# Fitting a nanobody to a YraN family protein

How can a binder grip a surface where oily and aromatic side chains lie among charged ones? Covering nonpolar groups frees ordered water, but covering polar groups is costly unless they find new partners. This is the problem posed by a patch of helix, strand and loop on a YraN family protein from unclassified Glaciecola. Every structure and binding effect described here is computed, and none is measured.

Target sequence, possibly a single domain: MLSNQYLASNRGYTAEQKAKSYLEQHSLVFIEQNFKSKVSEIDLIMRDQEQLVFVEVKFRKNASHGSAAEQFTKSKRNKLEKAIYYYLLKNKLNAFHTSFRIDVVAIDAEKVNWIKNV

Starting nanobody: QVQLVETGGGLVQAGGSLRLSCVASGGTSGLQLMGWFRQAPGKERDFVAGIALINDRTYYQDSVKGRFTISRDNAKNTVYLQMNSLKPEDTAVYYCKAARVFATPGRPKLSVWGRGTLVTVSS

Here is the predicted structure of the unmutated complex.
């Protein structure tokens, strides 16, 4: 039970670290990870110049073809949007004046698929 | 496309109250934020209050917190600004704004202003 929790947590941490490193190699600046709200969690928060980038990290075989659009359902997107508005409020940022987007980073073993502005 | 009409402005004594309304019509599907800005003579248009339409999360300029309340009636596509304890410094033209701030395929970003309603607070 502790080992199972440790293993699952370690795989999630590794995928997020790989995504973070990949995005940093592409000139994004890390801000925060695992930001929690009542309804969901934001995996990674990055900055691309002046734009905040909220990143959903997918690991395992979830990164199949077309899956970013099909598996990023309206329900999951709505929950993520609510978490984003909470993040902006908590950090005293006005959504009318803050440039931001949502990206997906899908990791299947060594392959990284970065889908911008989903 | 999207049109915004503000009503409820007028002349009021300091300490009084007003309620502004903003009715959105035409193409309102997919709007994500609505809010109020104000512009005093010779000043830039400043943010006052906003509401996220997905979860009713509210935002306020510090100078109006505790005095102003933003709310909405989803059935009427209407956003309200209840303004209490009004001060002469609140005198301005108040503008409604509606926005779609996340671009998605087939739904670009959108920002629309209303015509404005004048609020005058006399001492």
């Amino acid at each position: 039970m502790l080992s199972n929790q440790y293993l699952a947590s370690n795989r999630g941490y590794t995928a997020e670290q790989k995504a973070k490193s990949y995005l940093e190699q592409h000139s994004l600046v890390f801000i925060e990870q695992n930001f929690k709200s009542k309804v969901s969690e934001i995996d990674l928060i990055m900055r691309d110049q002046e734009q905040l980038v909220f990143v959903e990290v997918k690991f395992r075989k979830n990164a199949s073809h077309g899956s970013a659009a099909e598996q990023f359902t309206k329900s999951k997107r709505n929950k993520l949007e609510k978490a984003i508005y909470y993040y902006l409020l908590k950090n005293k940022l006005n959504a009318f004046h803050t440039s931001f987007r949502i990206d997906v980073v899908a990791i299947d073993a060594e392959k990284v698929n970065w889908i911008k502005n989903v | 496309q999207v049109q915004l009409v503000e009503t409820g402005g007028g002349l009021v004594q300091a300490g009084g109250s007003l309620r502004l309304s903003c009715v959105a019509s035409g193409g309102t599907s997919g709007l994500q934020l609505m809010g109020w800005f104000r512009q005093a003579p010779g000043k830039e248009r400043d943010f006052v209050a906003g509401i996220a339409l997905i979860n009713d999360r509210t935002y306020y300029q510090d100078s109006v917190k505790g005095r102003f309340t933003i709310s909405r009636d989803n059935a009427k596509n209407t956003v309200y600004l209840q303004m209490n304890s009004l001060k002469p410094e609140d005198t301005a033209v108040y503008y409604c704004k509606a926005a779609r701030v996340f671009a998605t395929p087939g739904r670009p970003k959108l920002s629309v202003w209303g015509r404005g309603t004048l609020v005058t607070v006399s001492s």

Residues are numbered sequentially along each chain, without an antibody numbering scheme. Each mutant is made from the running best and compared with it.

## 1. L33D

Problem: What happens when L33D puts an acid into the binder's CDR1?

Solution: The prediction is essentially unchanged, so Leu33 stays. Leucine rests against target Tyr85, Ala95 and Phe96, whereas aspartate gives up Ala95 and hydrogen-bonds to Tyr85. The pose also shifts, moving binder Ile54 from target Asn78, Lys82 and Tyr85 to Tyr86. Gains and losses seem to cancel.

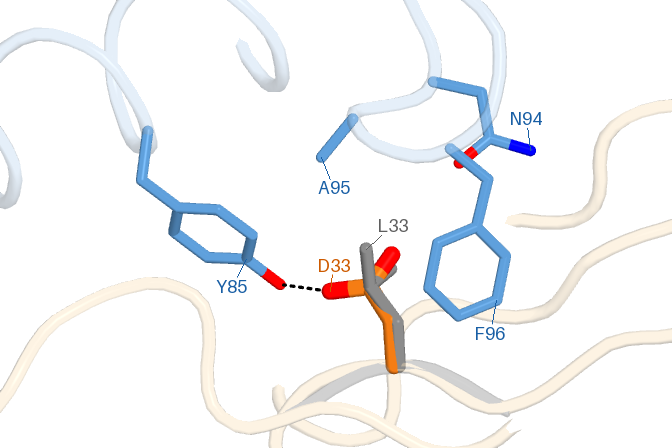
L33D near target Tyr85, Ala95 and Phe96, with the old binder laid onto the new pose, the old side chain gray, the new one orange and target residues blue. Throughout, dashed lines are the polar contacts of just the one model drawn; only those that persist from model to model count as bonds in the text.

## 2. A52I

Problem: How does A52I, a larger aliphatic side chain in CDR2, fare?

Solution: The calculation has no real preference, and Ala52 is kept. Both side chains touch only target Tyr85, so the extra carbons find no new partner.

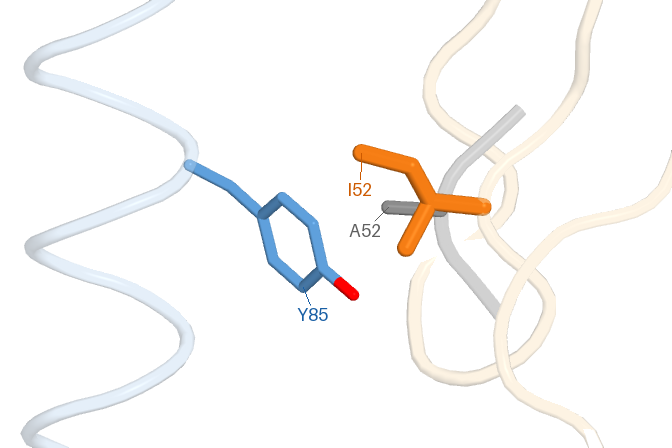
A52I beside target Tyr85.

## 3. I54Q

Problem: I54Q introduces an amide into CDR2. What follows?

Solution: The mutant is disfavored by the calculation and dropped. Ile54 lies against Asn78, Lys82 and Tyr85 on the target's helix, while the glutamine mutant cannot be placed reliably. A flexible, polar side chain may be a poor cover for the tyrosine ring and lysine's hydrocarbon stem.

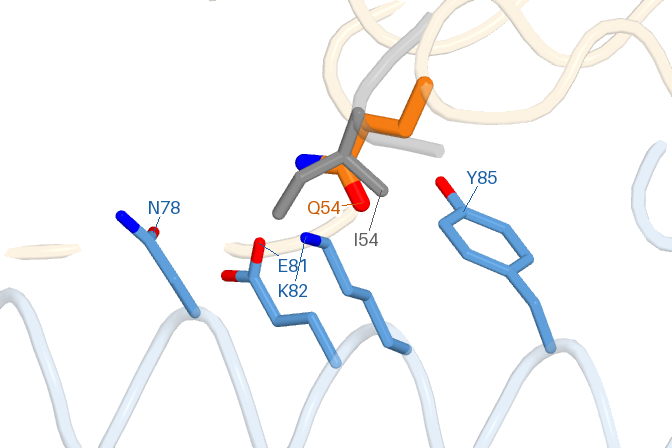
I54Q with target Asn78, Glu81, Lys82 and Tyr85.

## 4. L33F

Problem: What is the effect of an aromatic ring in CDR1, through L33F?

Solution: The predicted effect is negative, and leucine remains. Its contacts with target Tyr85, Ala95 and Phe96 give way to an uncertain binding arrangement. Since the smaller aspartate is tolerated, crowding is a plausible cause.

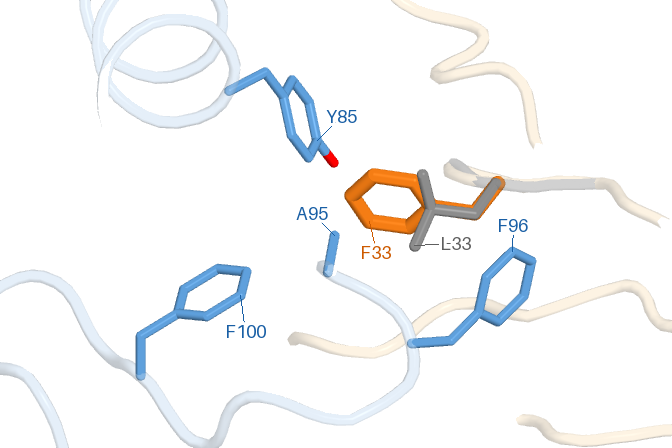
L33F laid onto the earlier design's pose, near target Tyr85, Ala95, Phe96 and Phe100.

## 5. Q32N

Problem: Q32N shortens a CDR1 amide by one methylene. Does it matter?

Solution: This mutant comes out ahead in the prediction and becomes the running best. Gln32 only grazes target Glu81 and Tyr85, but Asn32 hydrogen-bonds to Tyr85 through its own backbone. The shorter residue may seat the loop better, although binder Leu33 loses touch with Tyr85.

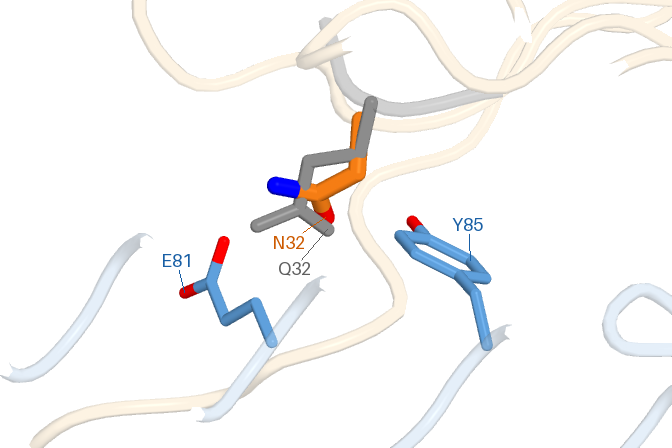
Q32N with target Glu81 and Tyr85.

## 6. I54R

Problem: What does a positive charge in CDR2, from I54R, do?

Solution: It is expected to reduce affinity and is discarded. Isoleucine's fit against target Asn78, Lys82 and Tyr85 is replaced by no dependable binding model. Repulsion from Lys82 could contribute, but neutral glutamine also falls behind, suggesting that the loss of isoleucine's shape matters.

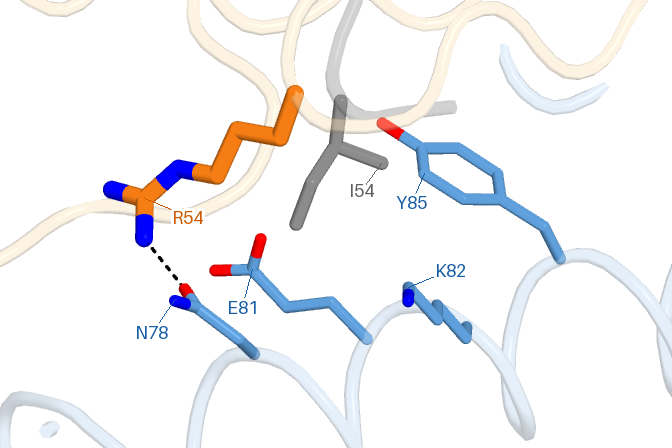
I54R with target Asn78, Glu81, Lys82 and Tyr85.

## 7. K97I

Problem: K97I exchanges a charge for a branched hydrocarbon at the base of CDR3. What is predicted?

Solution: The calculation strongly disfavors it, so Lys97 stays. Lysine lies against target Phe96, and with isoleucine the complex is no longer modelled convincingly. Lysine's reach, or its charge near the ring, may be needed, though the contacts alone cannot say which.

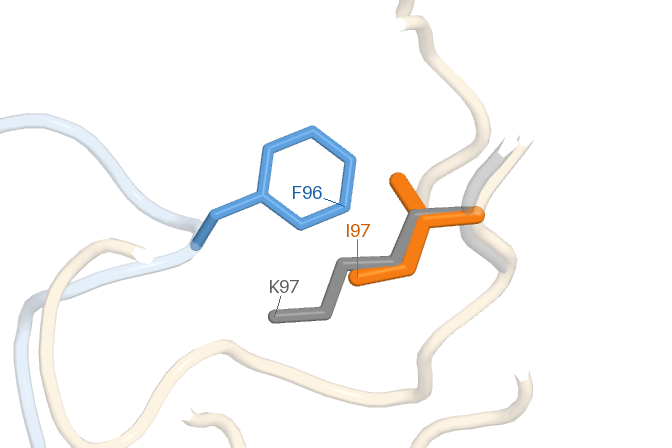
K97I laid onto the earlier design's pose, beside target Phe96.

## 8. F102Q

Problem: How does the design respond to F102Q, which trades a CDR3 ring for an amide?

Solution: The mutant comes out behind in the prediction and is set aside. Binder Phe102 nestles among target Glu81, Ile84, Tyr85, Phe100 and Ile102. Glutamine keeps Phe100, touches target Arg101 and hydrogen-bonds to target Arg77, while binder Asn32 loses its bond to Tyr85. The new polar contacts apparently cannot repay leaving a largely nonpolar pocket.

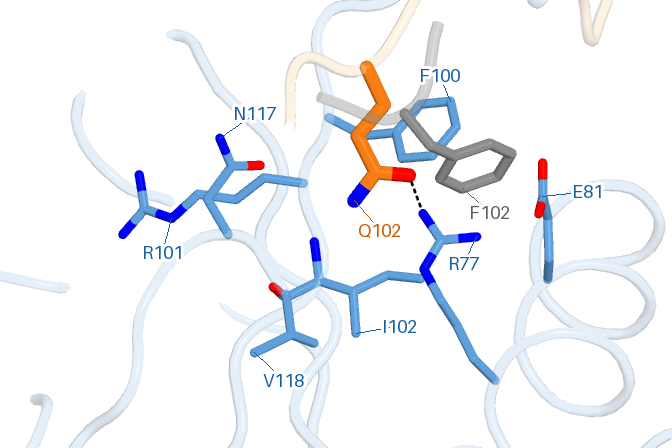
F102Q with target Arg77, Glu81, Phe100, Arg101 and Ile102.

## 9. T104Q

Problem: What comes of T104Q, a longer polar side chain in CDR3?

Solution: The predicted effect is neutral, and threonine is retained. Thr104 merely brushes target Arg77, Asn117 and Val118. Glutamine settles against Arg77, but this seemingly peripheral contact adds little.

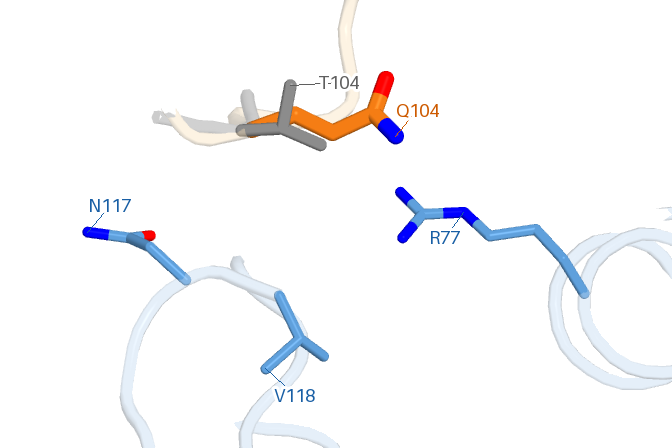
T104Q with target Arg77, Asn117 and Val118.

## 10. R57I

Problem: R57I replaces a long, charged CDR2 residue with a compact, nonpolar one. How does it compare?

Solution: The substitution is expected to enhance affinity and joins Q32N in the running best. Arg57 by now only skims target Tyr86 and Leu89, whereas isoleucine fits against both and against Tyr85. A hydrocarbon probably suits this oily face of the helix better than a charge does.

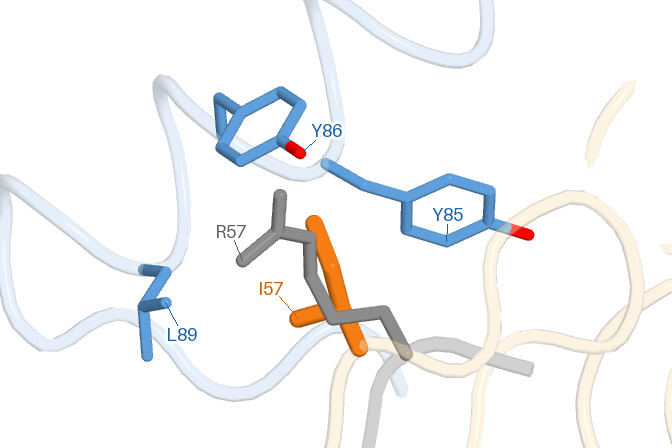
R57I with target Tyr85, Tyr86 and Leu89.

## 11. I54H

Problem: What results from placing an imidazole in CDR2 with I54H?

Solution: The predicted effect is negative, so Ile54 stays. Where isoleucine meets target Asn78, Lys82 and Tyr85, histidine makes only faint contact with Lys82. A flat, polar ring seems unable to reproduce the branched side chain's fit.

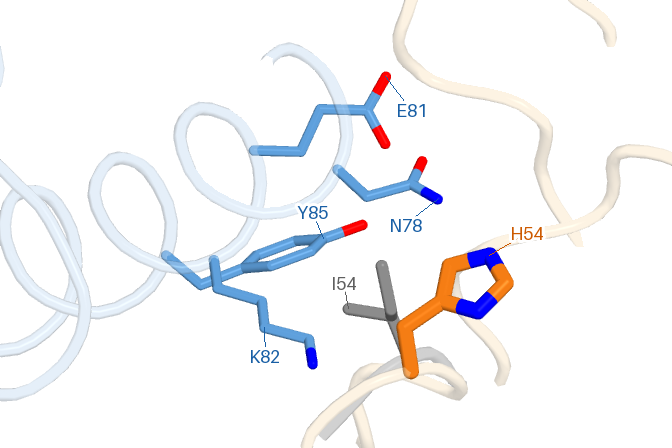
I54H with target Asn78, Glu81, Lys82 and Tyr85.

## 12. I57P

Problem: I57P constrains the CDR2 backbone. What is the outcome?

Solution: Proline is disfavored by the calculation and is not adopted. Isoleucine's close fit to target Tyr85, Tyr86 and Leu89 dwindles to glancing contact with Tyr85 and Leu89. Binder Tyr59 gains target Asn94, but binder Ile54 loses target Asn78. Proline probably lacks the reach and may distort the loop.

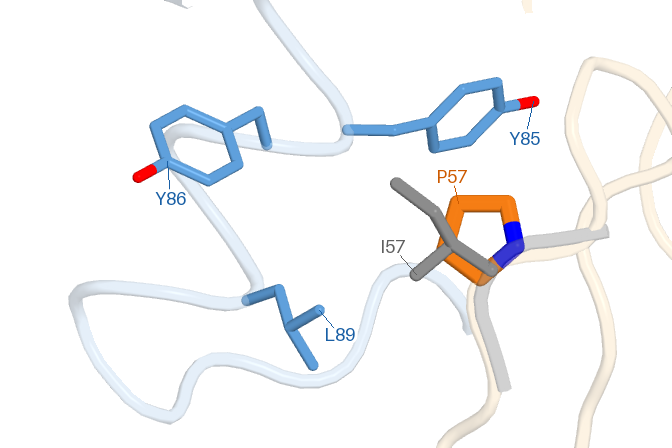
I57P with target Tyr85, Tyr86 and Leu89.

## 13. V101T

Problem: What changes when V101T swaps a methyl for a hydroxyl in CDR3?

Solution: The two designs are about level in the prediction, and valine is kept. Val101 rests on target Phe100, while threonine only grazes Phe100 and Tyr85. Binder Asn32 meanwhile switches its hydrogen bond from target Tyr85 to Glu81, which may offset the looser fit.

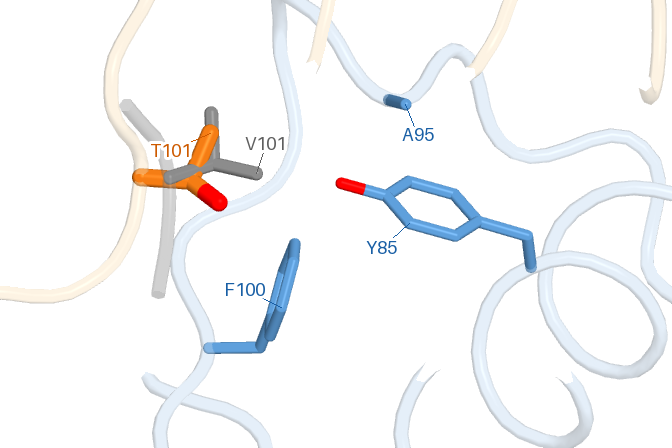
V101T with target Tyr85, Ala95 and Phe100.

## 14. A52F

Problem: How does A52F, which adds a phenyl ring to CDR2, fare?

Solution: It is strongly favored by the calculation and enters the running best. Alanine touches only target Tyr85, but phenylalanine spans Tyr85, Leu89 and Ala95, apparently filling nonpolar space that isoleucine does not reach. Binder Tyr59 gains a hydrogen bond to target Asn94, and binder Asn32 now bonds to target Glu81 instead of Tyr85.

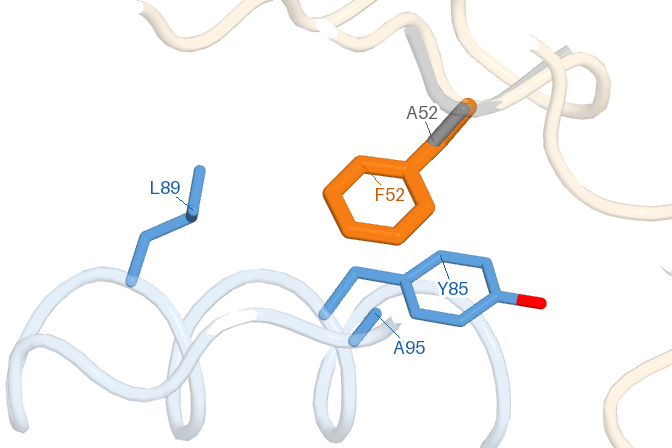
A52F with target Tyr85, Leu89 and Ala95.

## 15. T104I

Problem: What does T104I, a nonpolar substitution in CDR3, do?

Solution: Little change in affinity is expected, and Thr104 remains. Slight contact with target Asn117 and Val118 becomes equally slight contact with target Arg77. As with glutamine, the position appears to contribute little.

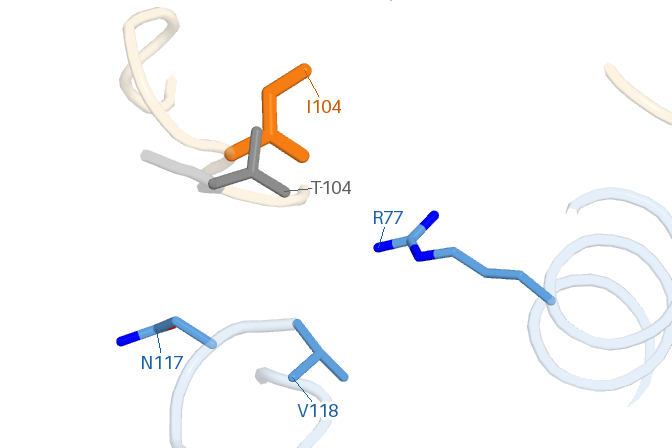
T104I with target Arg77, Asn117 and Val118.

## 16. N32V

Problem: N32V replaces the CDR1 amide with a branched hydrocarbon. What follows?

Solution: The mutant comes out far behind in the prediction, so Asn32 is kept. Asparagine hydrogen-bonds to target Glu81, which valine's side chain cannot do, and valine sits only loosely by Glu81 and Tyr85. Binder Lys109 also loses its bond to the backbone of target Phe100. Given glutamine's weaker showing, both polarity and length seem to matter.

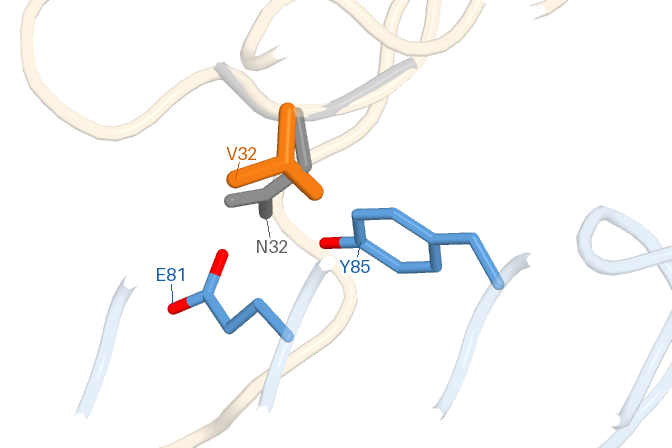
N32V with target Glu81 and Tyr85.

## 17. I54Y

Problem: What is predicted for I54Y, which brings a phenol ring into CDR2?

Solution: The substitution is expected to reduce affinity and is dropped. Ile54 now lies against target Asn78, Glu81, Lys82 and Tyr85, whereas tyrosine finds no consistent partner, and binder Asn32 loses its bond to Glu81. Like the other replacements here, it seems to lack the compact, nonpolar shape this spot accepts.

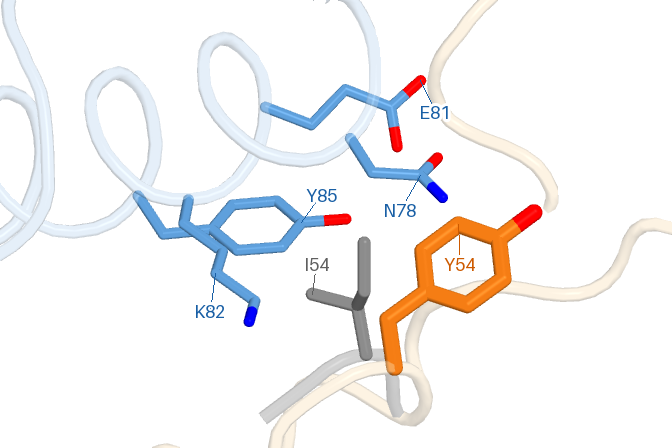
I54Y with target Asn78, Glu81, Lys82 and Tyr85.

## What the target wants from a binder

The best design overall carries Q32N+A52F+R57I. It comes out far ahead of the start in the prediction, and its interface is modelled with confidence.

Final nanobody: QVQLVETGGGLVQAGGSLRLSCVASGGTSGLNLMGWFRQAPGKERDFVAGIFLINDITYYQDSVKGRFTISRDNAKNTVYLQMNSLKPEDTAVYYCKAARVFATPGRPKLSVWGRGTLVTVSS

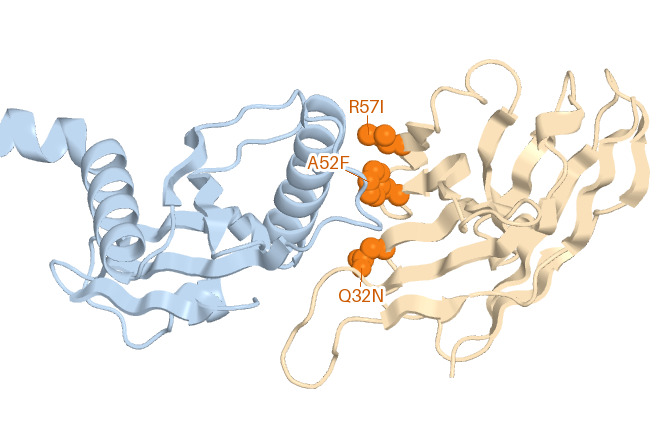
The final complex, with the target pale blue, the binder pale orange and side chains that differ from the start as orange spheres.

The predictions favor nonpolar side chains of well-matched shape around target Tyr85. On the binder, that means an aromatic ring at 52 reaching target Leu89 and Ala95, isoleucine at 54 along the helix, isoleucine at 57 beside target Tyr86, and phenylalanine at 102 in the pocket lined by target Ile84, Phe100 and Ile102.

They also favor particular polar residues: a short amide at binder position 32 for target Glu81, and lysine at 97 against target Phe96. Binder Leu33, Phe37 and Phe47 surround that same ring, while binder Tyr59 and Lys109 add hydrogen bonds, though of these only Leu33 is varied here.

Binder positions 101 and 104 tolerate the substitutions tried. The calculation counsels against a ring at 33, valine at 32, isoleucine at 97, proline at 57, glutamine at 102, and polar, charged or aromatic replacements at 54.